The target, a ParE-like toxin domain from a bacterial type II toxin-antitoxin system: MTRIAEVIQAPVFEKQKKKLHKQDIKNLDTAVRTIINNPVAGDMKKGDLQGIRVYKYKSNDRQILLAYKVSDSTLFLYAFGSHENFYRDLKKYLQK

The starting design, a 63-residue minibinder: EELAYFIVRQIARFYAGDPEFRRLLRRFREAGPDTLSDAFRAIMEFVPRSGKGKRWRYLEELQ

The site spans target strands carrying Val7 to Gln9, Ile52, Val54, Leu65, Ala67, Lys69 and Phe76 to His83. It also includes the loop around Asp48 and helical residues such as Phe13, Lys17, Asp29 and Val32.

All structures and outcomes here are computed, not measured, with each mutant judged by comparing its predicted interface score with that of the incumbent, the best design so far. Edits are always to the binder, and target residues are marked as such.

The first mutant, E2R with F6L, is inferior to the start by the score. The edits reverse a charge and remove a ring in helix 1, but neither design is placed reliably on the target, so contacts cannot explain the result.

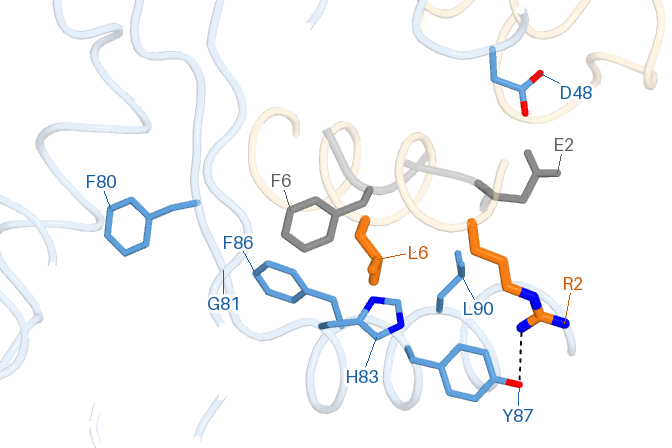
F6L and E2R (old side chains gray, new orange), with target residues including Gly81, His83 and Phe86 in blue. In every panel, a dashed line is a polar contact in that particular model; the discussion ignores those that don't recur across predictions.

W56Y with Y58F is superior and becomes the incumbent. The C-terminal loop now has a defined position. Tyr56 pairs its backbone with target Val7, lies against target Phe13, Val32 and Leu77, and hydrogen bonds to target Lys17 and Asp29. Phe58 rests on the target helix from Asp29 to Ile36. Either edit, or both, could be responsible.

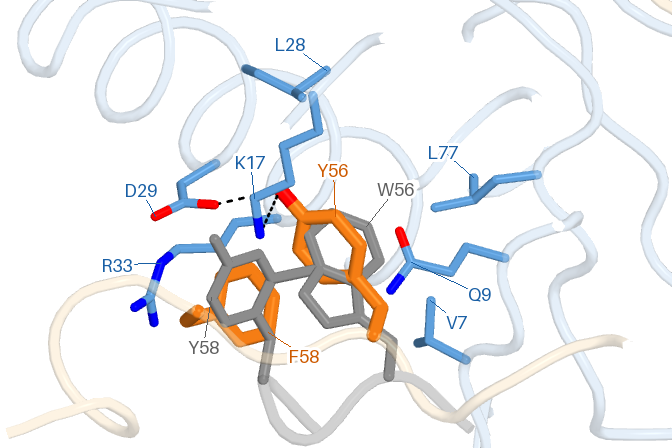
W56Y and Y58F with target Val7, Lys17, Asp29 and Arg33.

Combining F6T, M44L and P48E gives a far superior score, and all three carry forward. Thr6 trades target Phe86 for Leu65, while Leu44 keeps methionine's packing against target Ile52 and Tyr78. Proline only touched target Phe76, whereas Glu48 adds a salt bridge to target Lys69 and a hydrogen bond to target Tyr78. That pairing plausibly helps, though it is not isolated.

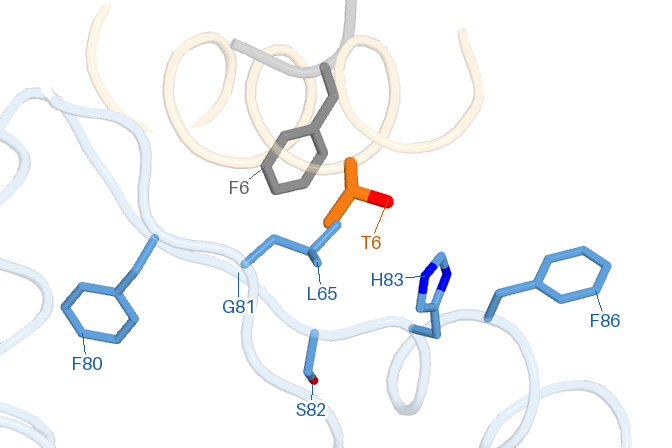
F6T with target Leu65, Gly81 and Phe86.

S37W is superior by the score and is kept. Serine, in helix 3, hydrogen bonded to the backbone of target Lys46. Tryptophan instead spreads across target Lys45, Asp48 and Ile52 and hydrogen bonds to that aspartate. The indole probably suits this partly polar patch by offering both a broad face and a donor.

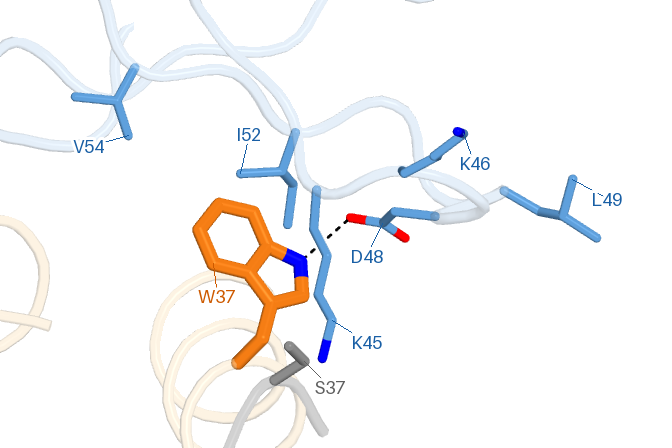
S37W with target Lys45, Asp48 and Ile52.

A4L with G53F scores as superior, making a new incumbent. Leu4 only grazes target Val54. Where glycine made little contact, Phe53 lies against target Ile8, Gln9, Ala10, Phe76 and Tyr78. The ring looks like the larger contributor, but binder Trp37 also gains contact with target Met44 and Val54.

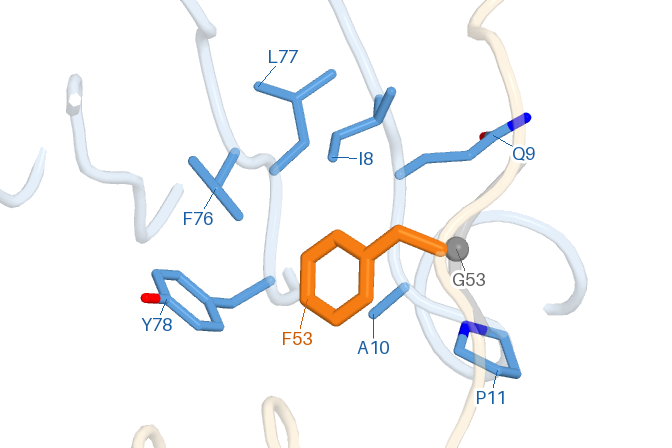
G53F with target Ile8, Phe76 and Tyr78.

The mutant carrying F14Q, L44M and L59V is inferior and is dropped. Gln14 gives up target Pro11 and Lys15, Met44 loses target Ala67, and the shorter Val59 no longer reaches target Lys22 or Lys26. Packing thins at every edited position, so no single edit can be blamed.

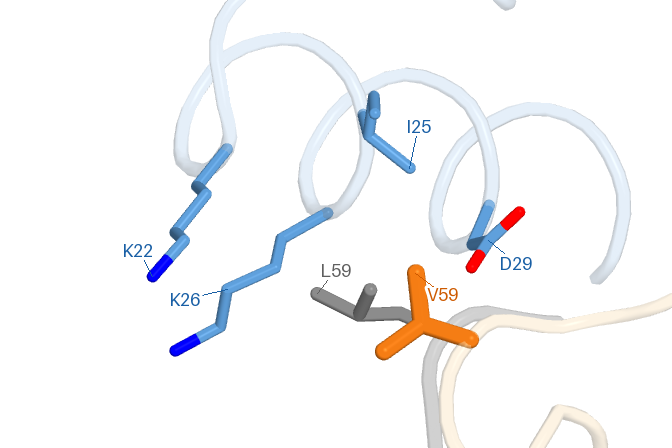
L59V with target Lys22, Ile25, Lys26 and Asp29.

E45M with K52A leaves the score about level, so the incumbent stays. Glu45 only brushed target Gln50, and Met45 settles against target Gln50, Ile52 and Tyr78. Binder position 52 remains marginal. The extra packing brings no evident net benefit.

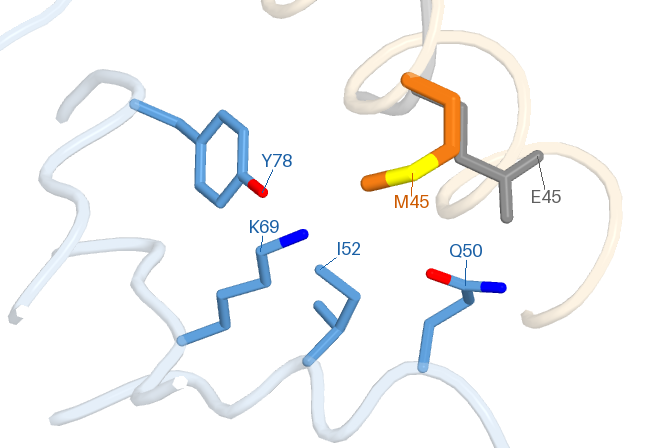
E45M with target Gln50, Ile52 and Tyr78.

Q10L is far inferior by the score. The side chain leaves target Gln16 for Gly81, binder Ile7 loses target Ala79, and binder Trp37 loses target Met44 and Val54. Replacing this polar side chain with a branched hydrophobic one seems to disturb how both helices sit.

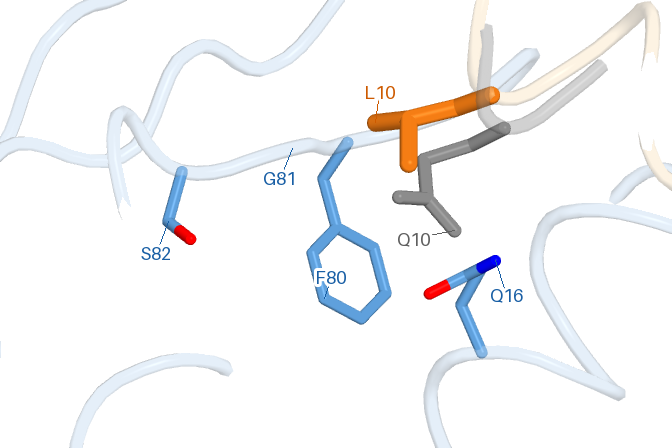
Q10L with target Gln16 and Gly81.

F53Y proves inferior to the incumbent. Tyrosine keeps most of phenylalanine's partners but loses target Tyr78, and binder Tyr56 comes off target Gln9. The added hydroxyl may be hard to accommodate without shifting the ring.

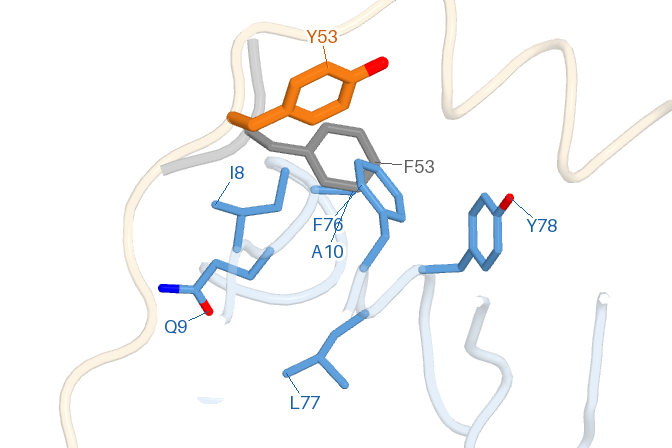
F53Y with target Ile8, Gln9, Phe76 and Tyr78.

Restoring the original residue with Y56W gives an inferior score. Tryptophan keeps the backbone pairing and hydrophobic neighbors, even adding target Leu28, but loses the hydrogen bonds to target Lys17 and Asp29. This suggests that tyrosine's hydroxyl is worth more here than a larger ring.

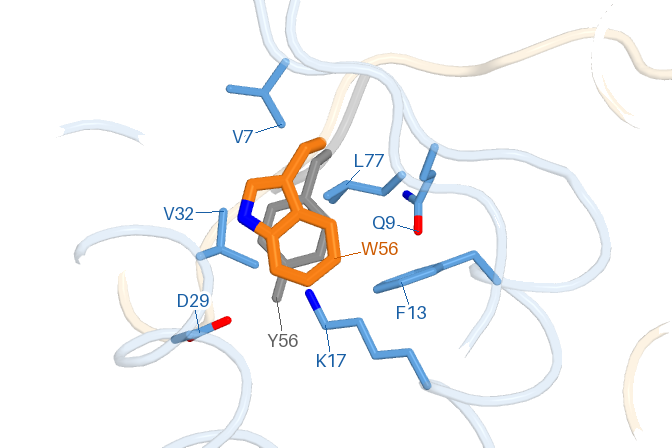
Y56W with target Phe13, Lys17 and Asp29.

With L44F, the score is far inferior. Phenylalanine still meets target Ala67 and Tyr78 but loses Ile52. Binder Trp37 also loses its hydrogen bond to target Asp48, and binder Ile7 leaves target Val54. The ring is probably too bulky to let its neighbors seat properly, despite new helix 1 contacts near the target's C-terminus.

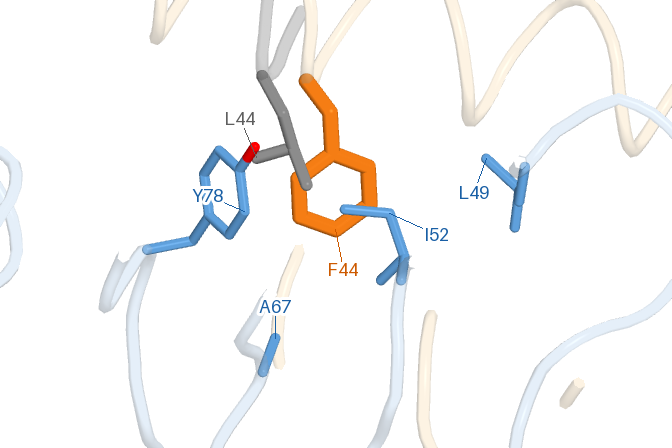
L44F with target Ile52, Ala67 and Tyr78.

Y56E comes out far inferior. Glutamate forms a salt bridge with target Lys17 and a hydrogen bond with target Gln9, but abandons target Phe13, Val32 and Leu77. The flanking binder residues Arg55 and Arg57 lose backbone hydrogen bonds too. A charge pair apparently cannot replace a ring in this pocket.

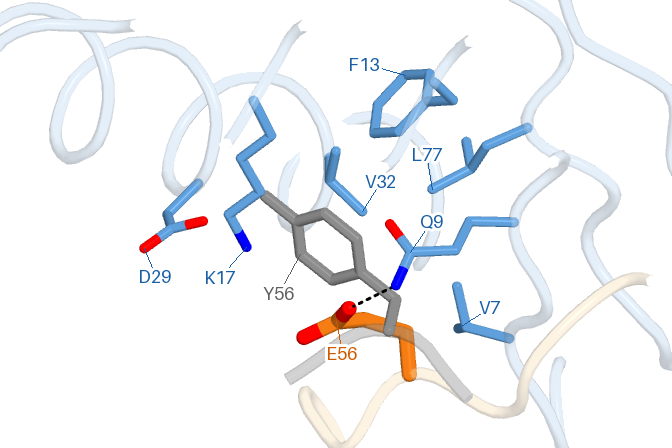
Y56E with target Gln9, Phe13, Lys17 and Leu77.

The score rates I7F far inferior. Phenylalanine retains isoleucine's partners, target Val54, Leu65, Ala67 and Ala79, and adds target Leu66 and Phe80. Meanwhile binder Trp37 loses target Met44 and Val54, and binder Thr6 loses target Ser82. The bigger side chain may gain its contacts by crowding others out.

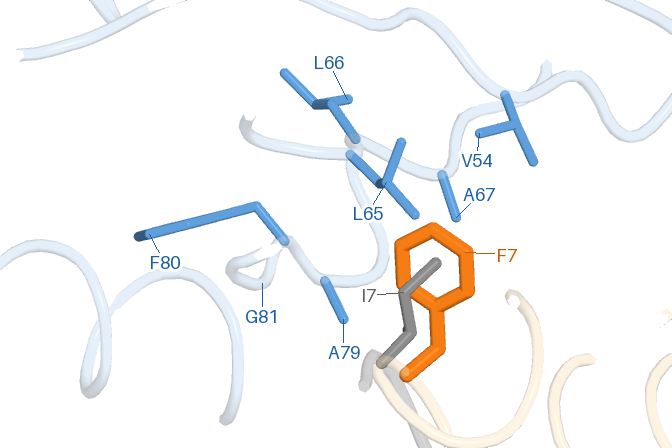
I7F with target Val54, Leu65, Ala67 and Ala79.

F40V with E48R is far inferior as well. Valine fails to reach target Val54, which Phe40 covered, and Arg48 puts a positive charge beside target Lys69 in place of the salt bridge. Binder Ile7 also loses much of its packing. Repulsion and lost hydrophobic contact could both contribute.

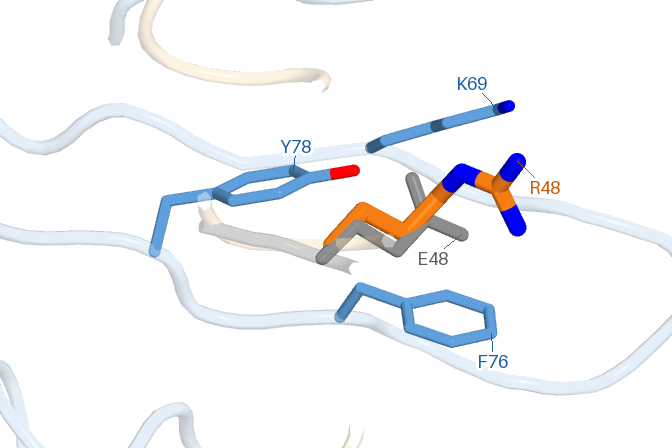
E48R with target Lys69, Phe76 and Tyr78.

K52H with L59Y roughly ties the incumbent and is not adopted. His52, like lysine, only skims target Gln9 and Pro11. Tyr59 preserves leucine's contacts with target Lys22, Ile25 and Lys26 and its backbone hydrogen bond to target Asp29, so this surface seems to tolerate a ring.

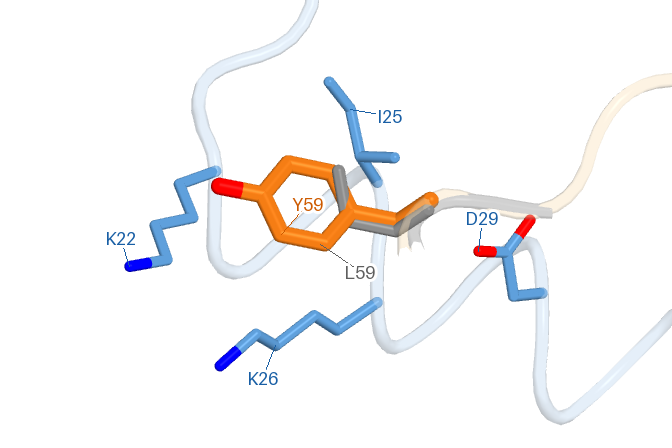
L59Y with target Lys22, Ile25, Lys26 and Asp29.

Together, L44M, E48S and F53M are far inferior by the score. Met44 keeps leucine's partners this time, but Ser48 loses both the salt bridge to target Lys69 and the hydrogen bond to target Tyr78. Met53 also misses that tyrosine. The latter two edits are the likelier causes, although helix 1 contacts shift too.

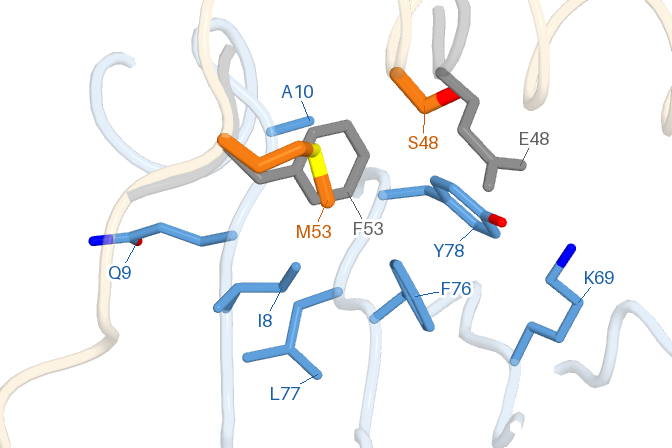
F53M and E48S with target Lys69, Phe76 and Tyr78.

E48N, Y56N and L59F make a far inferior mutant. Asn48 still hydrogen bonds to target Tyr78 but has no charge to pair with target Lys69. Asn56 keeps its backbone pairing while vacating the hydrophobic pocket, and Phe59 moves from the target helix to target Ala5, Glu6 and Val7. These effects cannot be separated.

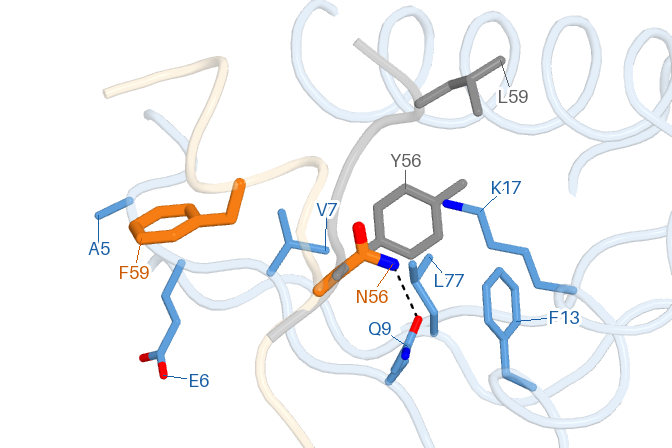
Y56N and L59F with target Ala5, Val7, Gln9 and Phe13.

The reversion W37S is inferior by the score. Serine touches only target Lys46, giving up target Met44, Lys45, Ile52 and Val54 and the hydrogen bond to target Asp48. Binder Arg41 loses its salt bridge to the same aspartate, which suggests the indole also helps position nearby residues.

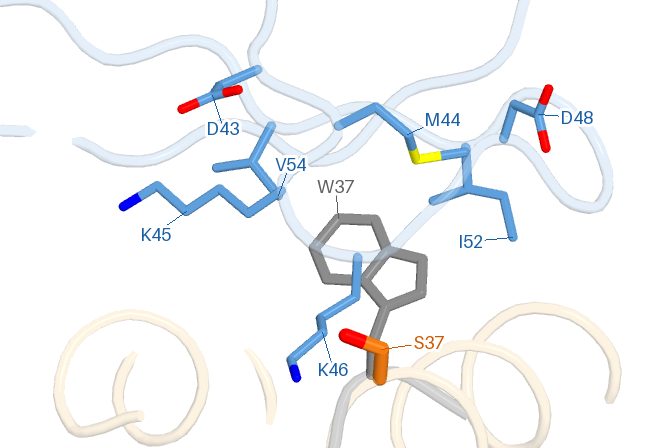
W37S with target Met44, Lys46, Asp48 and Ile52.

The best design overall, far superior to the start by the score and with a confidently predicted interface, carries A4L, F6T, S37W, M44L, P48E, G53F, W56Y and Y58F: EELLYTIVRQIARFYAGDPEFRRLLRRFREAGPDTLWDAFRAILEFVERSGKFKRYRFLEELQ

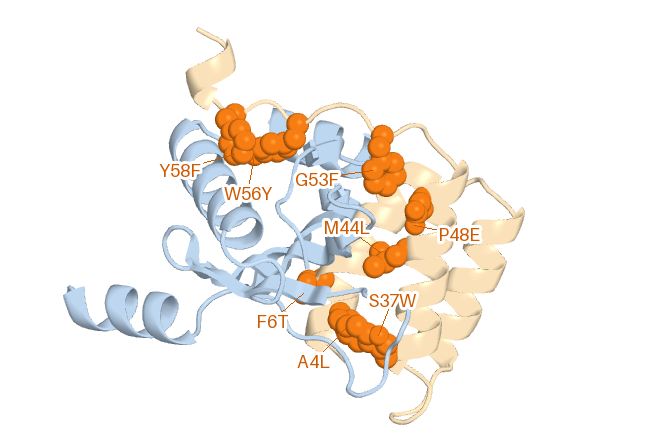
The final complex, with the target pale blue, the binder pale orange and side chains that differ from the start as orange spheres.

The predictions favor a binder that covers the target's strands with closely fitted hydrophobic side chains. That means aliphatic Ile7 and Leu44, with Trp37 reaching toward target Asp48, and a polar Gln10 alongside. Combined edits also support, less directly, Phe40 over target Val54 and an acidic residue at binder position 48 facing target Lys69.

In the binder's C-terminal loop, they favor backbone pairing with target Val7 and Gln9, a plain phenyl ring at 53, and tyrosine at 56 to fill the pocket while hydrogen bonding to target Lys17 and Asp29. Phe58 and a leucine or tyrosine at 59 cover the adjacent target helix, while binder positions 45 and 52 appear tolerant.

The changes to avoid are phenylalanine at 7 or 44, leucine at 10, serine at 37, tyrosine at 53, tryptophan or a ringless polar residue at 56, and probably any loss of negative charge at 48. Extra contacts at one position are not expected to help when they unseat its neighbors.